# Fitting an antibody to the spore protein Tlp

The target is Tlp, a small, acid-soluble spore protein from Bacillaceae. Its binding site spans two helical stretches and the short loop between them.

Target sequence: MEWQAKPDDRSDNAEKIRNTIENTKENMRKADFSMKFSNEQDKQNAIEKNQRRKESIEGLQKELQEEQAFSNRND

The binder is an antibody Fv, starting from these heavy and light variable domains: VH: QVQLVQSGAEVKKPGSSVKVSCKAFGGLSNLPALSWVRQAPGQGLEWMGRINLVFGTINYAQKFQGRVTLIADKSTNTAYMELSSLRSEDTAVYYCAGLLLTEDDNGRVIWGQGTMVTVSS VL: DIQMTQSPSSLSASVGDRVTITCRASQGVSTLLAWYQQKPEKAPKSLIYAADNLESGVPSRFSGSGSGTDFTLTISSLQPEDFATYYCQQYKSSLSTFGGGTKVEIK

Modelled complex:
Amino acid sequence: MEWQAKPDDRSDNAEKIRNTIENTKENMRKADFSMKFSNEQDKQNAIEKNQRRKESIEGLQKELQEEQAFSNRND
Amino acid sequence: QVQLVQSGAEVKKPGSSVKVSCKAFGGLSNLPALSWVRQAPGQGLEWMGRINLVFGTINYAQKFQGRVTLIADKSTNTAYMELSSLRSEDTAVYYCAGLLLTEDDNGRVIWGQGTMVTVSS
Amino acid sequence: DIQMTQSPSSLSASVGDRVTITCRASQGVSTLLAWYQQKPEKAPKSLIYAADNLESGVPSRFSGSGSGTDFTLTISSLQPEDFATYYCQQYKSSLSTFGGGTKVEIK
């Protein structure tokens, strides 16, 4: 198994992470709104999916901290 | 900004079908839902159904159940309403109506320009 | 289905009058009610969402109130451009419905 080089694009990684967080938050807002006119199965599915989105945001927020710490060291 | 632009007027014979398109400039995926509403000459607004663009669920008004089909094609940002077994009383202006999410987590409706469908024998 | 009873069905008024239009829902709809203005041969225009939230660009003489089953649209001082038909819509249930409309005519 070969190690593949990762892109050396640290300068905008924090911005990519922020954008992913904001898109995920917006998807949560859309799902919450759509529950108002949805059947009970769709509501339950949306609640479960929004819980996974919340956990993903928490992980992305930690990753953002690491990227900001890395960027500050390179200044 | 999402803008809804509908297909042109149609003249149909009784017993046929009509398929009205509604293209969402600014992206269909940016709408939580899209409804279809019609208005016969001199009459009020009549809700026909809604496609939930988050879950894919479709709800039809009881009056139209079995005759109306709602379709969303996110790849072309176009929604469709197909009404079958047309009768003269189906003569109306048909509107698509998109439901936008406001910053305060409420919905507000944006309207297409309307499509006149005339059913005449 | 939730039936929306809108009254009056029509009214005549003069410029400067205070106009009140009501909608009653057959079941509670919380605040999930919208108001629309429609002029002849035009698509409806959104005025108010969520019972009392004024749409952007709508003049402040328009206001909405109510929750549950009883809702009111008020025009505090009627202007020439306000002569139109007004509709309410509930969007709480999975099957949305409109009121029958109120035509506001010049006296």

Every structure and effect described here comes from computer prediction, not measurement. Antibody residues carry H: for heavy or L: for light, target residues have no prefix, and numbering is sequential along each chain. Each design is built on and compared with the baseline, the best design so far.

## The helix face around F33 and F37

Does H:P32L, in CDR-H1, reduce the antibody's affinity for Tlp?

Result: No, predicted affinity increases, and this design becomes the baseline. Proline rests against F33, while leucine reaches both F33 and K30. Nearby, L:L32 settles against F33 and K36, and H:L99 loses its contact with F33. The longer side chain probably helps by spanning the aromatic ring and the hydrocarbon stem of K30.

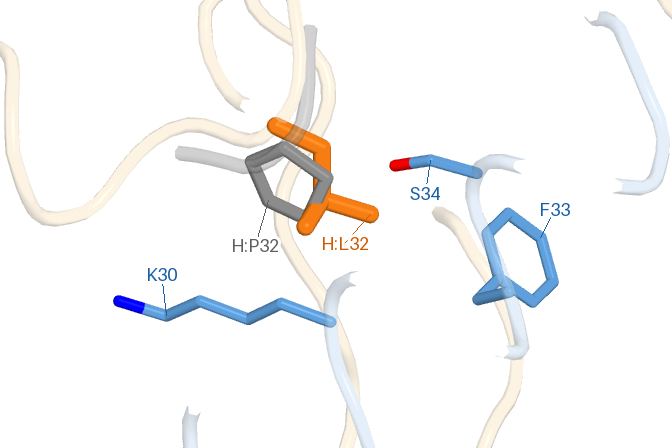
H:P32L is shown with the old side chain in gray, the new one in orange, and target residues K30, F33 and S34 in blue. In every panel, a dashed line is a polar contact in that particular model; the text goes by what most predictions agree on, which may be fewer bonds.

How is binding affected by H:L101P in CDR-H3 together with L:K92Y in CDR-L3?

Result: Very negatively, by prediction, so the baseline stays. Beforehand, H:L101 lies across R29, K30 and F33, while L:K92 only grazes K36 and F37. The changed antibody cannot be placed reliably on Tlp, leaving no new contacts to interpret. Proline may remove useful packing and distort the loop, but its effect cannot be separated from the tyrosine's.

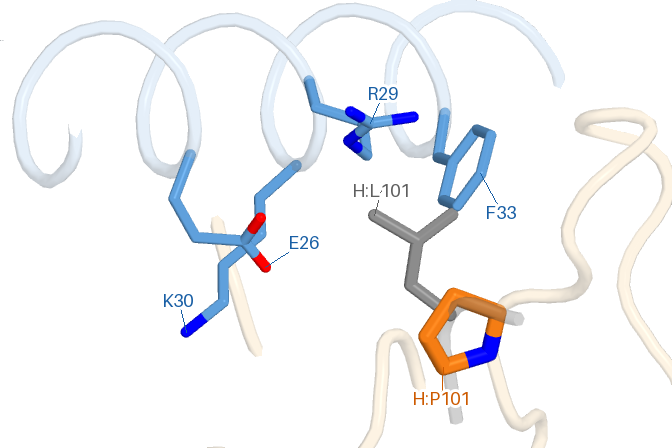
H:L101P is shown with target residues E26, R29, K30 and F33.

Before H:G107V in CDR-H3 and L:Y91F in CDR-L3 go on the order sheet, do they hurt binding?

Result: Yes, predicted binding suffers, and neither is kept. Valine presses against F33, which glycine only brushes. At L:91, removing the hydroxyl leaves a faint contact with F37 but none with F33, and L:L32 also comes off F33. The valine may crowd its neighbors around that ring, though either change could be responsible.

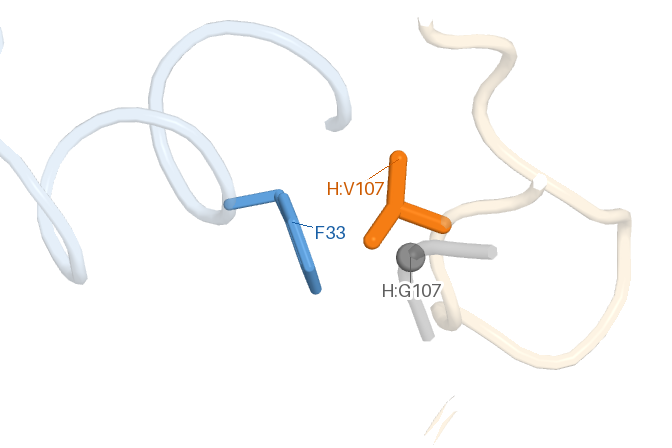
H:G107V is shown beside target residue F33.

What do H:R50K in CDR-H2 and H:N106F in CDR-H3 do to affinity?

Result: They lower predicted affinity sharply, and the baseline stands. In the baseline, H:R50 lies against F37 and H:N106 skims F33. With both changes, no dependable bound arrangement emerges. Lysine lacks arginine's flat guanidinium group and phenylalanine is much bulkier than asparagine, but the contacts cannot say which difference matters.

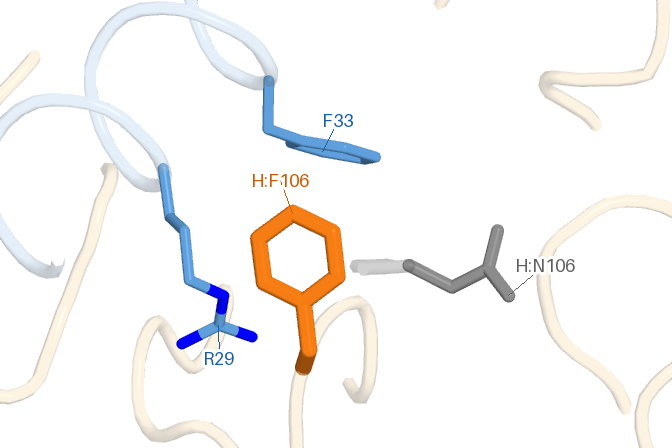
H:N106F is overlaid on the earlier design's pose, with target residues R29 and F33.

## The S38–N39 loop and its neighbors

How do H:R50V and H:N52L, both in CDR-H2, alter the interaction with Tlp?

Result: They leave the modelled interaction about the same and are not carried forward. Valine gives up arginine's contact with F37. Leucine sits against that ring instead, where asparagine has only glancing contacts with S34, F37 and S38, and H:V54 picks up A31. One hydrophobic contact with F37 plausibly compensates for the loss of another.

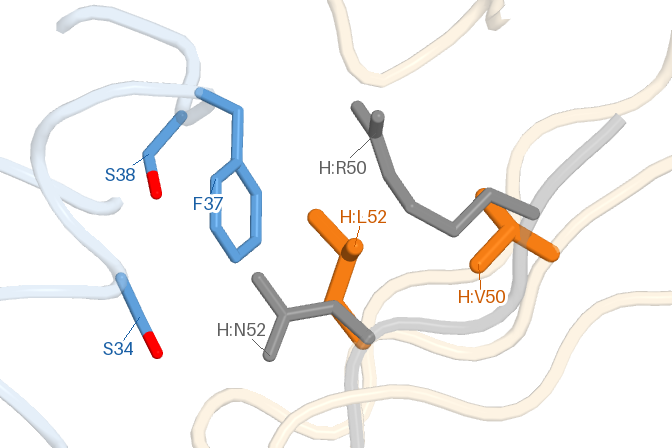
H:R50V and H:N52L are shown with target residues S34, F37 and S38.

Does the antibody bind better with L:N53K in CDR-L2 and L:S94T in CDR-L3?

Result: Yes, it is predicted to bind better, and both changes join the baseline. Serine at L:94 just reaches F37, whereas threonine nestles against S38 and N39. Its extra methyl group adds packing surface, and its hydroxyl remains compatible with a polar loop. Neither residue at L:53 makes a lasting target contact, so threonine is the likelier contributor, although it is not tested alone.

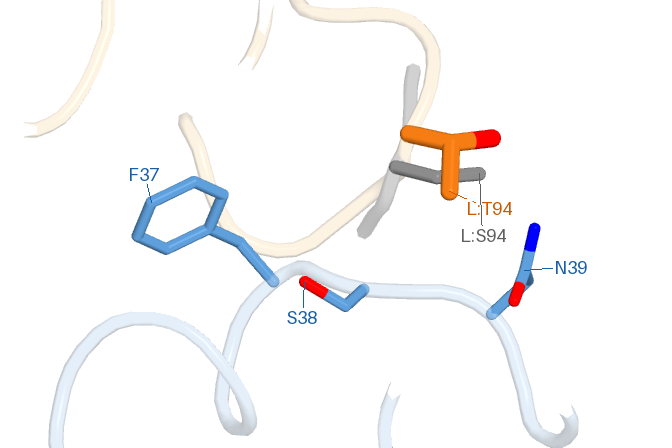
L:S94T is shown with target residues F37, S38 and N39.

Do L:S30D in CDR-L1 and L:K92G in CDR-L3 reduce affinity?

Result: No, computed affinity rises, and the baseline takes on both. Lysine at L:92 sits near the target's K43, positive beside positive. Glycine removes that pairing and lightly touches K36 and F37. At L:30, serine has no consistent contact, while aspartate brings a negative charge to the edge of K36. Both changes plausibly suit this lysine-rich surface, and their separate shares are unknown.

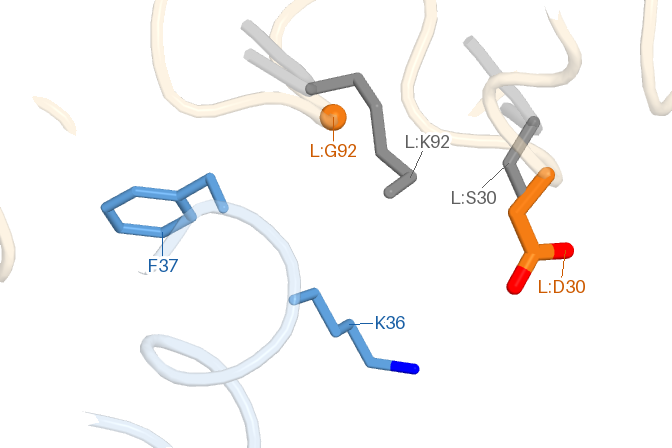
L:S30D and L:K92G are shown with target residues K36 and F37.

How is binding affected by H:N52D in CDR-H2 with L:S93R in CDR-L3?

Result: The predicted effect is strongly negative, and both are dropped. In this baseline, H:N52 hydrogen-bonds to S38, but aspartate merely skirts S34, F37 and S38. Arginine at L:93 keeps serine's faint contact with F37 and loses the one with K36. H:R50 also loses its hydrogen bond to the F37 backbone, and L:T94 no longer fits against S38 and N39. Either new charge may unsettle the hold on the loop.

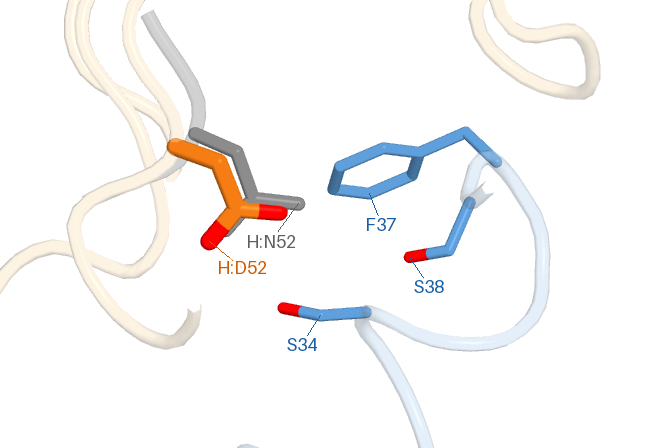
H:N52D is shown with target residues S34, F37 and S38.

Before ordering L:T94F, in CDR-L3, should we expect it to hurt binding?

Result: Yes, modelled binding weakens, so threonine stays. Its close fit against S38 and N39 gives way to marginal contacts between phenylalanine and F37, S38 and N39. The larger side chain packs less well, suggesting that this polar loop suits a compact partner.

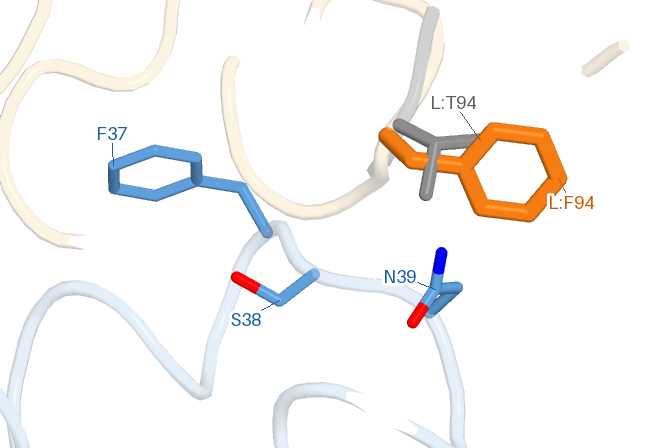
L:T94F is shown with target residues F37, S38 and N39.

## The heavy-chain loops along R29 to F37

What does H:L32Q, in CDR-H1, do to affinity?

Result: It leaves predicted affinity essentially unchanged, and leucine remains. Glutamine keeps the packing against K30 and F33 and adds hydrogen bonds to S34 and the K30 backbone. H:L99 regains F33, while the backbone hydrogen bond from H:S29 to K30 disappears. The gains may only offset that loss and the cost of taking an amide out of water. Reach seems to matter more here than a purely hydrophobic side chain.

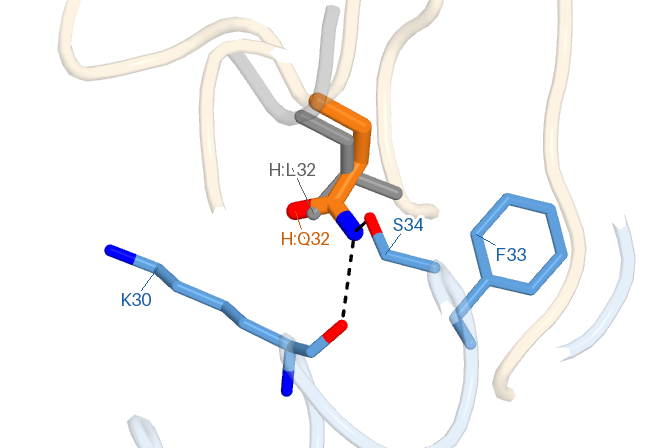
H:L32Q is shown with target residues K30, F33 and S34.

How do H:L32T in CDR-H1 and H:L101D in CDR-H3 alter the interaction?

Result: The computed interaction is greatly diminished, and both leucines stay. Threonine keeps F33 but trades K30 for S34 and F37. Aspartate keeps K30 and F33 but loses R29, despite their opposite charges. The backbone hydrogen bond from H:T102 to R29 also goes, and H:F55 leaves A31 and M35, though H:L99 gains F33. A carboxylate against F33 is probably costly, and threonine's shorter reach may contribute.

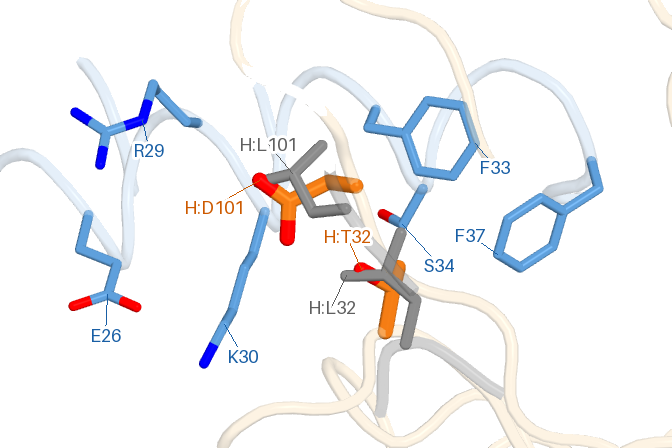
H:L32T and H:L101D are shown with target residues E26, R29, K30, F33, S34 and F37.

Does the antibody bind better with H:V54H, in CDR-H2?

Result: No, predicted binding is worse, and valine is retained. Valine rests on K30 and S34, whereas histidine meets K30 and A31, and H:S29 loses its backbone hydrogen bond to K30. The larger, more polar ring may sit less comfortably against this part of the helix.

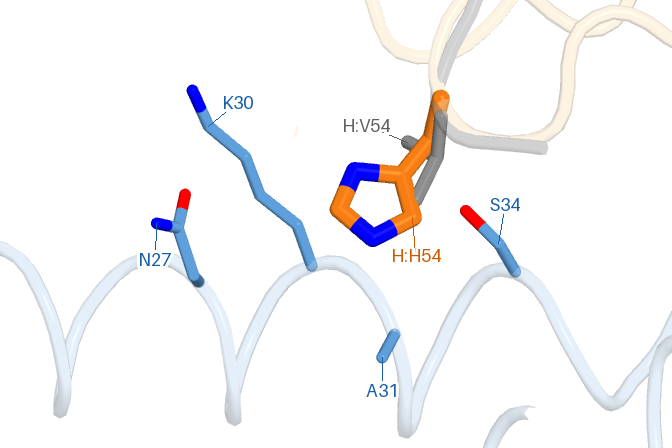
H:V54H is shown with target residues N27, K30, A31 and S34.

Does H:E103Q, in CDR-H3, reduce affinity?

Result: No, predicted affinity holds about steady, and the baseline is unchanged. Glutamate has only a slight contact with R29, and glutamine has no persistent contact at all. This negative charge appears too peripheral to contribute much.

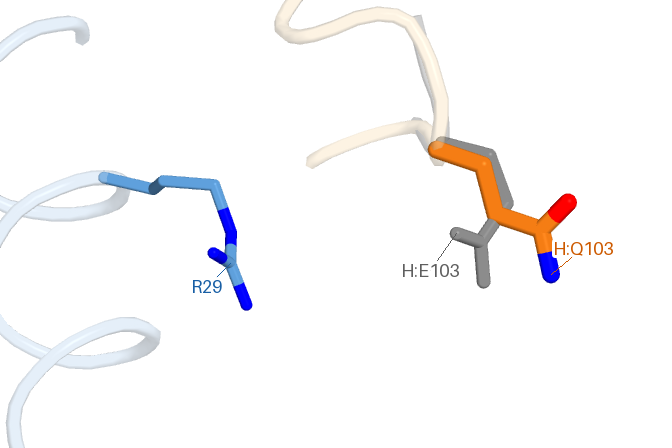
H:E103Q is shown with target residue R29.

How is binding affected by H:A33L, in CDR-H1?

Result: Negatively, in the prediction, so alanine stays. Both side chains lie against F37, and after the change H:L32 does too. However, H:R50 loses its packing against F37, H:V54 loses K30 and H:F55 loses A31. Extra bulk in an already filled space probably pushes CDR-H2 out of position.

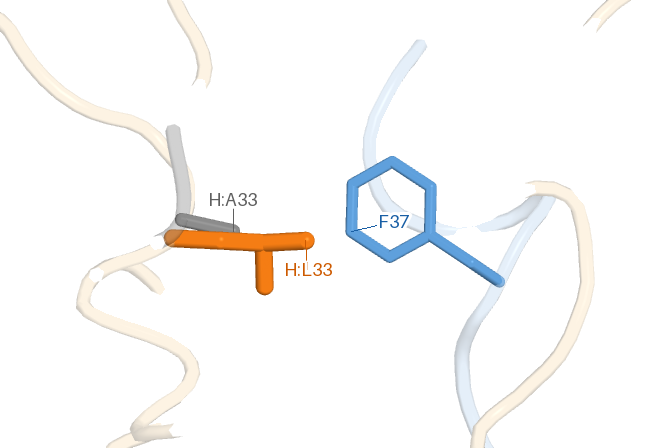
H:A33L is shown beside target residue F37.

Before H:N106L and H:G107S, both in CDR-H3, are ordered, do they hurt binding?

Result: Yes, predicted binding suffers badly, and neither is adopted. Leucine, like asparagine, only brushes F33, while serine presses on the ring more closely than glycine. Farther away, H:R50 loses its hydrogen bond to the F37 backbone and L:T94 loses N39. As with H:G107V, a side chain at H:107 may crowd the interface, but both designs include another change.

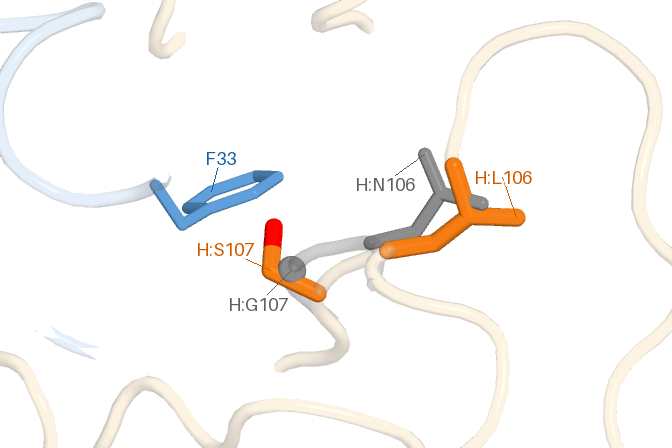
H:N106L and H:G107S are shown with target residue F33.

## The whole interface

The best design combines H:P32L, L:S30D, L:N53K, L:K92G and L:S94T. It is predicted to bind far better than the starting antibody, with a confidently modelled interface.

Final sequence: VH: QVQLVQSGAEVKKPGSSVKVSCKAFGGLSNLLALSWVRQAPGQGLEWMGRINLVFGTINYAQKFQGRVTLIADKSTNTAYMELSSLRSEDTAVYYCAGLLLTEDDNGRVIWGQGTMVTVSS VL: DIQMTQSPSSLSASVGDRVTITCRASQGVDTLLAWYQQKPEKAPKSLIYAADKLESGVPSRFSGSGSGTDFTLTISSLQPEDFATYYCQQYGSTLSTFGGGTKVEIK

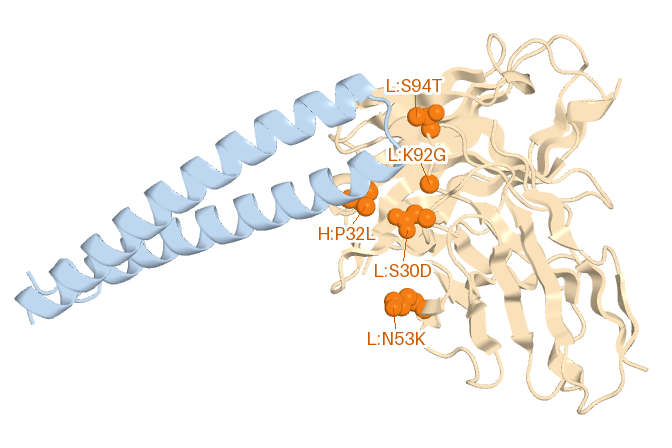
The final complex shows Tlp in pale blue and the antibody in pale orange, with side chains that differ from the start as orange spheres.

The predictions favor a binder that covers F33 and F37 with well-fitted, largely hydrophobic side chains. H:L32, H:L101 and L:L32 surround F33, while H:A33, H:R50 and H:L99 meet F37. H:32 does best with enough length to reach K30, as leucine or glutamine, while H:33 prefers alanine to leucine. Compact H:V54 rests on K30 and S34, and aromatic H:F55 bridges the two helices.

Polar contacts frame this core. H:D105 forms a salt bridge with R29, and hydrogen bonds link H:T102 to R29, H:S29 to K30, H:R50 to the F37 backbone, H:N52 to S38 and H:T57 to D42. A hydrophobic pair at H:50 and H:52 serves about as well as the polar one. On the light chain, the favored design has a small threonine against S38 and N39 and less positive charge near K36 and K43.

The predictions argue most directly against extra bulk at H:33, H:54 and L:94. On the weaker evidence of paired changes, they also discourage proline or aspartate at H:101, new charges at H:52 and L:93, and replacing H:N106 or H:G107.